# Designing a minibinder for a bacterial TNase-like protein

The surface that the binder covers is a patch of β-strands and adjoining loops on a bacterial TNase-like domain-containing protein. It offers hydrophobic side chains, a few charges and exposed backbone groups. The starting design, a helical minibinder of 85 residues, also reaches the target's hydrophobic N-terminal segment.

Target sequence: MKKILLIAFLSALSLATKAGGTHPVGFVKRILSPNMLEIELSEGVIKFEILGPDFSQIDSNCSSSLLVQEYCGYIEEIVGNRLVGVALEDASGDLLKGDLTFNGTSLALLLIRDGYLRANTRHNVNHALLIAEEEARCLYKGIWANRRGELEYEKSCMGR

Starting binder sequence: MKKSSKELFGLTKEEVKELIKEFAKENGDGLSASDITEEDIKEFLKQFNEFLSNNPDFDPEDLKKFFDDFLKKIEKLRKKKKKKK

All structures and outcomes here are computed, not measured: each effect comes from comparing how a predictive model rates two interfaces. Every replacement is in the binder, and each variant is compared with the parent, the best design up to that point.

## 1. K46R

K46, in the binder's third helix, only grazes target S42. The predicted effect of arginine here is neutral, so the parent stays.

R46 makes the same glancing contact. The binder shifts, and its F9 trades target V25, L83 and V84 for I78. Two long, positive side chains seem interchangeable at this peripheral position.

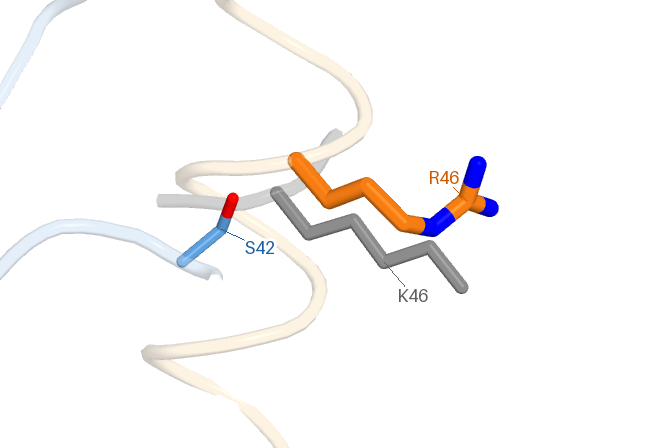
K46R beside target S42, with the old side chain in gray, the new one in orange and target residues in blue. Throughout, dashed lines are the polar contacts of just the one model drawn; the discussion ignores those that don't recur across predictions.

## 2. L45Y

Binder L45, also in helix 3, nestles among target V25, F27, L41 and S42. Tyrosine has a strongly negative predicted effect and is discarded.

The model can no longer place the binder reliably, leaving no new contacts to interpret. A rigid ring with a polar hydroxyl probably fits poorly in the space that leucine fills.

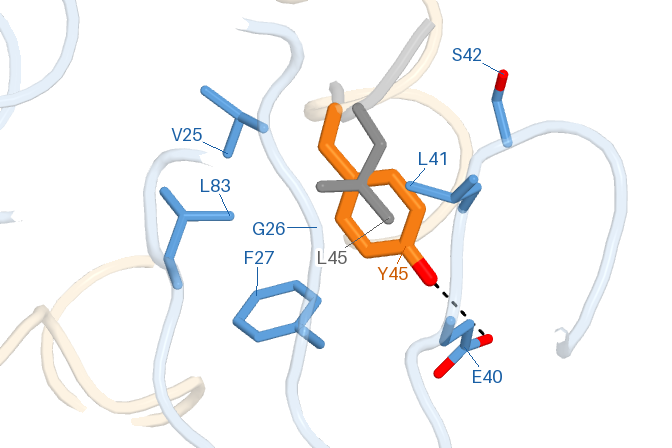
L45Y with target V25, F27, L41, S42 and their neighbors.

## 3. L63F

In helix 4, binder L63 rests against L10 and L13 of the target's N-terminal segment. With phenylalanine, the predicted effect is neutral and the parent is retained.

F63 keeps only the contact with target L10, while binder F23 and P60 lose target L10 and S11, respectively. This segment may accept different hydrophobic partners without much preference.

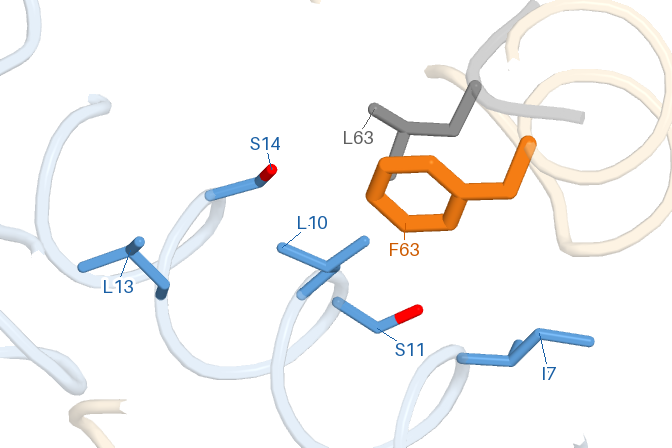
L63F near target I7, L10, S11, L13 and S14.

## 4. V16F and K46E

Binder V16, in helix 2, lies against target F27, and binder K46 brushes target S42. Together the replacements have a negative predicted effect, and neither is kept.

F16 and E46 retain those partners, but the binder moves and loses several contacts with the N-terminal segment. The larger ring may crowd target F27, or the charge reversal may be unfavorable. This variant cannot separate the two.

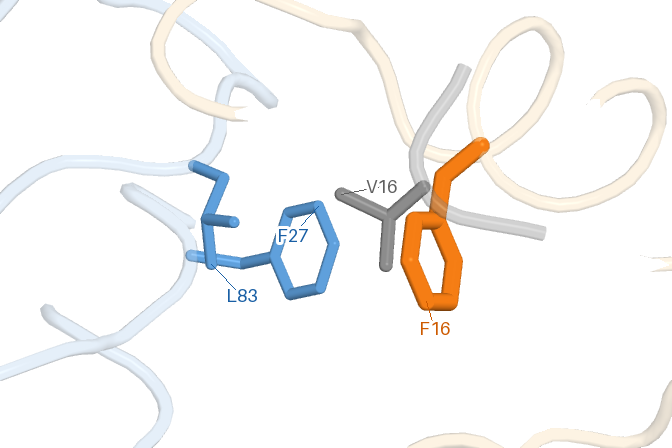
V16F with target F27 and L83.

## 5. E38I

Binder E38, in helix 3, sits close to target E40, pairing two negative charges. The predicted effect of isoleucine is negative, so glutamate stays.

I38 has no lasting contact with the target. Removing a like-charge pair would ordinarily be expected to help, and the contacts do not explain why it fails here.

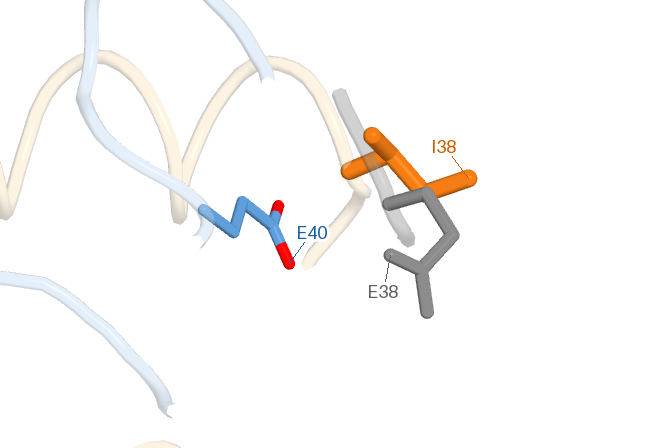
E38I beside target E40.

## 6. K6W and T12N

K6, in the binder's first helix, lightly touches target F9, L13 and N103. Binder T12, in the following loop, leans on target R82. The pair is dropped because its predicted effect is negative.

W6 finds no regular partner, and N12 only skims target F27, N81 and R82. Several N-terminal contacts also disappear as the binder moves. Looser packing on target R82 could contribute, though neither replacement is tested alone.

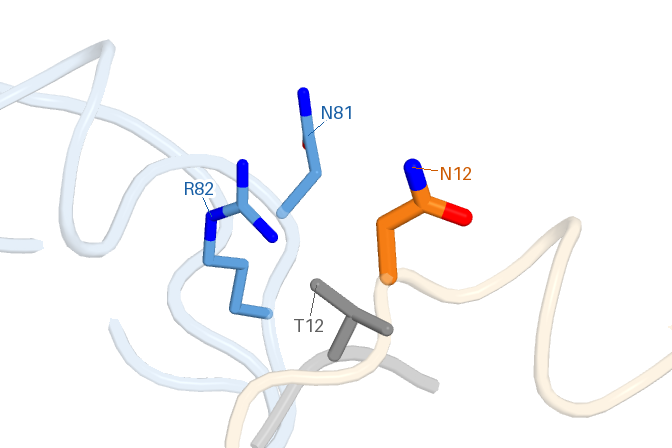
T12N near target N81 and R82.

## 7. F48M and L63R

Binder F48, in helix 3, contacts target V25, while binder L63 meets target L10 and L13. Here the predicted effect is negative, and the parent stands.

M48 still reaches target V25, but R63 leaves the leucines and just grazes target H23. Binder D40 gains a salt bridge to target K2, while binder K13 loses its backbone hydrogen bond to target N81. Either losing the aromatic ring or putting a charge at a hydrophobic contact could be responsible.

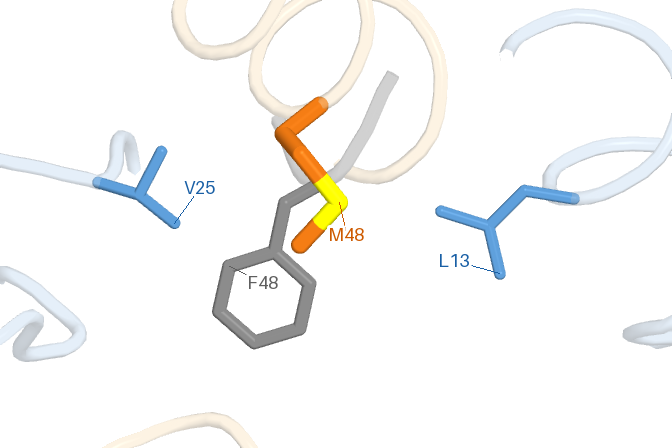
F48M with target L13 and V25, the parent superimposed on the variant's pose.

## 8. L45F

Phenylalanine now replaces binder L45, the residue surrounded by target V25, F27, L41 and S42. The predicted effect is strongly negative, and leucine remains.

As with tyrosine, no trustworthy binding arrangement emerges. Phenylalanine lacks the hydroxyl, so the shared problem is probably the size and flat shape of the ring. Hydrophobicity alone does not appear to be enough here.

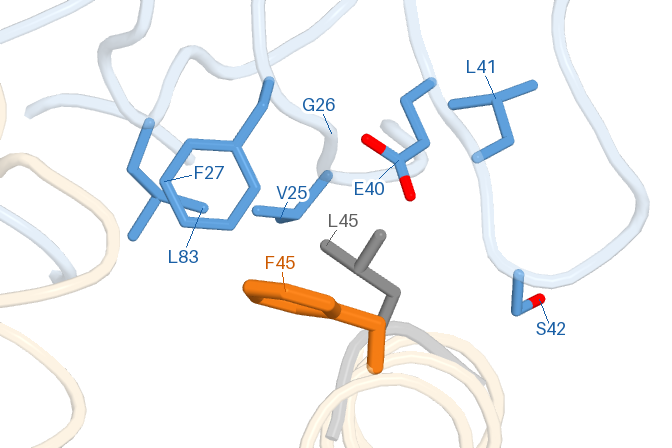
L45F with target V25, F27, L41, S42 and surrounding residues.

## 9. I41M and L63F

Binder I41, in helix 3, presses against target F27, and binder L63 against target L10 and L13. The combination has a neutral predicted effect and is not carried forward.

M41 preserves the contact with target F27, suggesting that another flexible hydrophobic side chain can serve. F63 now meets target L6 and F9, different partners from those in variant 3. Such wandering hints that the N-terminal contacts are loosely defined.

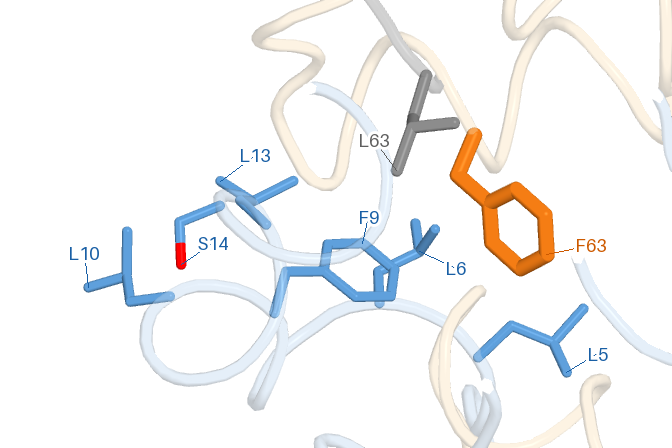
L63F among target L5, L6, F9, L10, L13 and S14.

## 10. K13V and L63E

Binder K13, in helix 2, lies along target F27, forms a salt bridge with target E40 and shares a backbone hydrogen bond with target N81. Binder L63 touches target L10 and L13. For these two replacements the predicted effect is negative, so both are set aside.

V13 keeps only the F27 contact, and E63 moves to target I7. Binder G10 also loses its backbone bond to target L83. The missing salt bridge is a plausible cause, but the new charge at position 63 may share the blame.

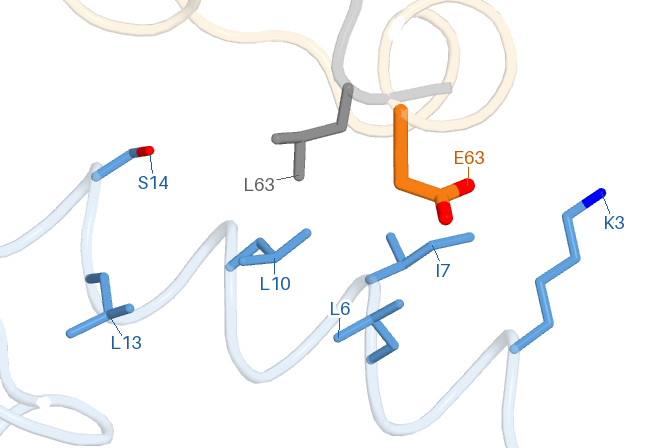
L63E near target K3, L6, I7, L10, L13 and S14.

## 11. P56M

P56, in the loop after the binder's third helix, has no consistent partner on the target. Methionine gives a neutral predicted effect, leaving the parent in place.

M56 brushes target T17, and binder F9 exchanges target V25 and L83 for I78 and V79. The gains and losses may simply balance.

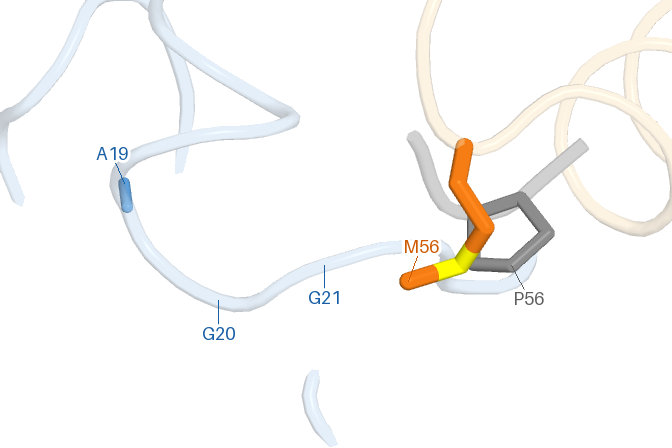
P56M near target A19, G20 and G21.

## 12. A33E and K42R

Binder A33 lies in a loop that does not engage the target there, and binder K42, in helix 3, lightly touches target E40 and S42. The predicted effect is positive, and this variant becomes the parent.

E33 remains out of contact, and R42 only grazes target S42. Binder F9 and P60 even lose target L83 and S11, respectively. The contacts do not account for the gain, and neither replacement can take sole credit.

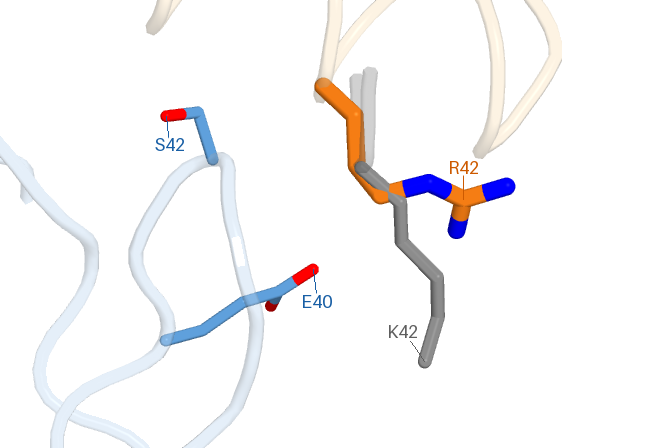
K42R with target E40 and S42.

## 13. N49S

In helix 3 of the new parent, N49 rests against target P24 and hydrogen-bonds to the backbone of target V25. Serine has a positive predicted effect and is carried forward.

S49 bonds to the backbone of target H23 instead. The binder shifts, and its S53, one helical turn along, also bonds to that backbone, although binder K13 loses its bond to target N81. The shorter side chain probably lets helix 3 settle against this target loop.

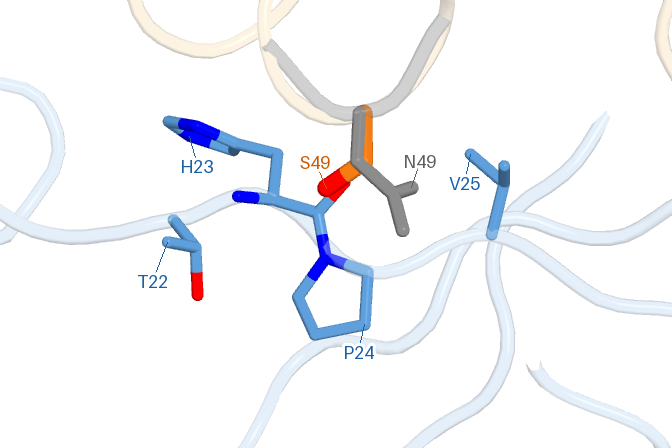
N49S with target T22, H23, P24 and V25, the parent superimposed on the variant's pose.

## 14. R42K and S49N

Both replacements restore starting residues. In the parent, R42 skims target S42, and S49 bonds to the backbone of target H23. Reverting them has a negative predicted effect, so arginine and serine stay.

K42 again brushes target E40 and S42, N49 returns to target P24 and V25, and binder K13 regains its bond to target N81. However, binder L52 and S53 both lose target H23. This mirrors variant 13 and supports a role for the H23 contacts, although position 42 changes too.

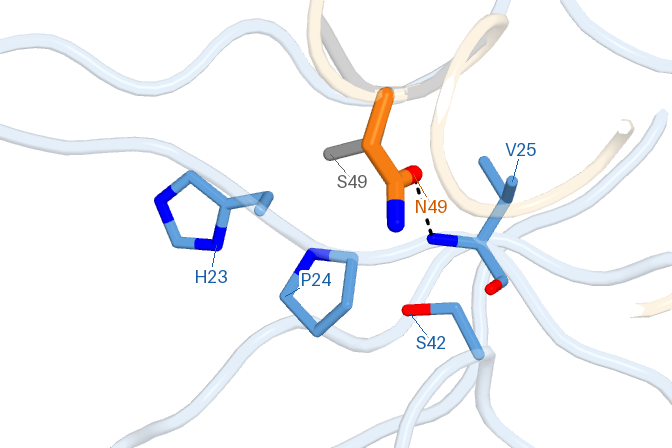
S49N with target H23, P24, V25 and S42, the parent superimposed on the variant's pose.

## 15. M1S and L19V

M1 is the binder's first residue, and L19 lies in its second helix. Neither has a persistent target contact in the current parent. Their joint predicted effect is positive, making this variant the new parent.

S1 and V19 also stay clear of the target, yet the binder's position changes. An indirect effect on its own packing is possible, but the contacts offer no explanation.

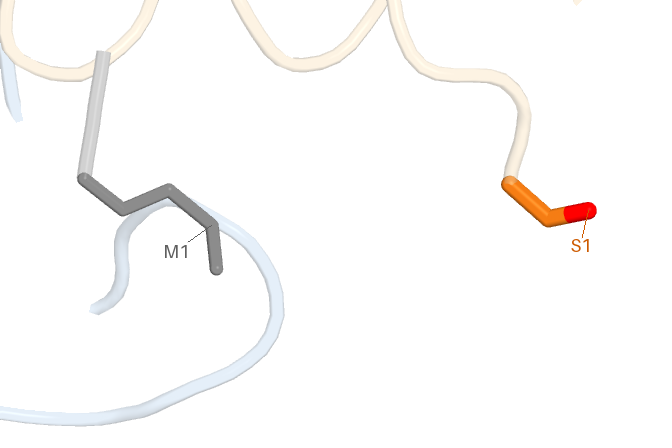
M1S, with the parent superimposed on the variant's pose and no target residue close enough to draw.

## 16. S49F

Binder S49 hydrogen-bonds to the backbone of target H23. With phenylalanine in its place, the predicted effect is strongly negative, and serine is retained.

The model finds no dependable placement for the binder. Phenylalanine cannot supply the side-chain hydrogen bond that serine and asparagine both make, and its bulk probably collides with the target loop.

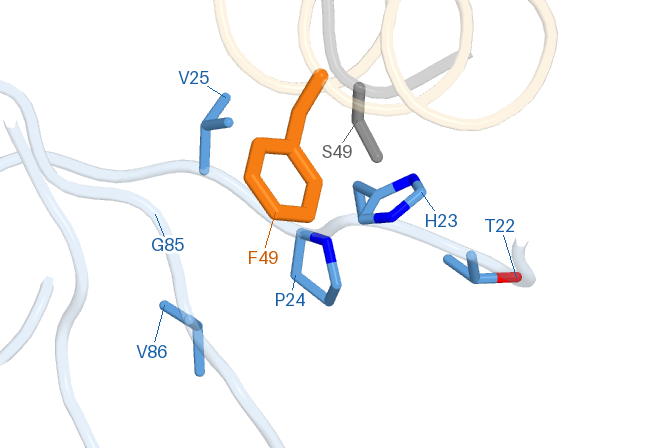
S49F laid onto the parent's pose, with target T22 to V25, G85 and V86.

## 17. K3M and L77M

Binder K3, in helix 1, and L77, in helix 4, both lie away from the interface. The predicted effect of the two methionines is neutral, and the parent is unchanged.

Neither new side chain engages the target, which probably explains why so little changes.

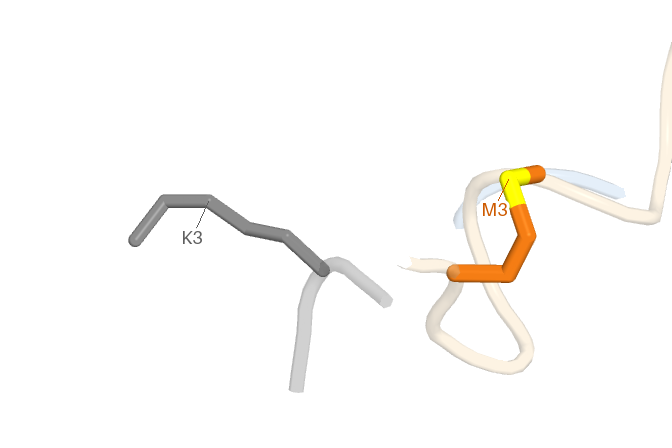
K3M, with the parent superimposed on the variant's pose and no target residue near enough to show.

## The resulting design

The best design overall is variant 15, carrying M1S, L19V, A33E, K42R and N49S. Its predicted interface is far better than that of the starting design and is modelled with confidence.

Final binder sequence: SKKSSKELFGLTKEEVKEVIKEFAKENGDGLSESDITEEDIREFLKQFSEFLSNNPDFDPEDLKKFFDDFLKKIEKLRKKKKKKK

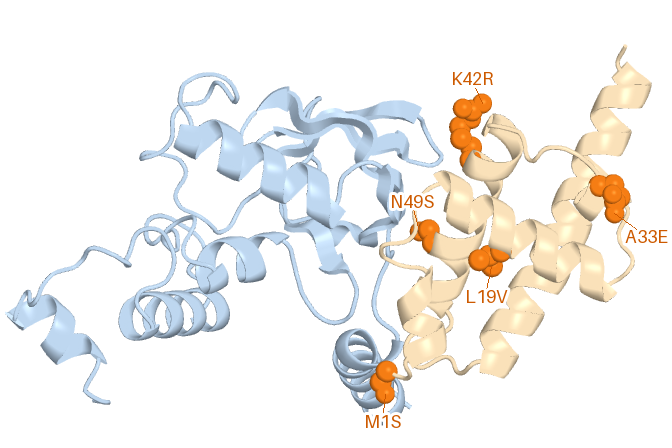
The final complex, with the target in pale blue, the binder in pale orange and side chains that differ from the start as orange spheres.

## What this target wants from a binder

The predictions favor hydrophobic coverage of the strands around target V25, F27 and L83. Binder F9, F44 and F48 gather around target L83, V16 and I41 meet target F27, and L45 fits among target V25 to F27 and E40 to S42. Position 45 favors leucine over either aromatic residue tried, whereas position 41 appears to tolerate methionine.

Polar contacts border this core. The backbone of binder G10 and L11 bonds to target L83, and binder K13 pairs its positive charge with target E40, so both features look worth preserving. At position 49, the predictions favor a small hydrogen-bonding side chain: serine, joined by binder L52 and S53, engages target H23.

The clearest things to avoid are aromatic rings at binder positions 45 and 49. Isoleucine in place of binder E38 is also disfavored, despite the nearby like charge. Contacts with the target's N-terminal segment are absent from the final interface, so the predictions favor building on the strands and the H23 loop.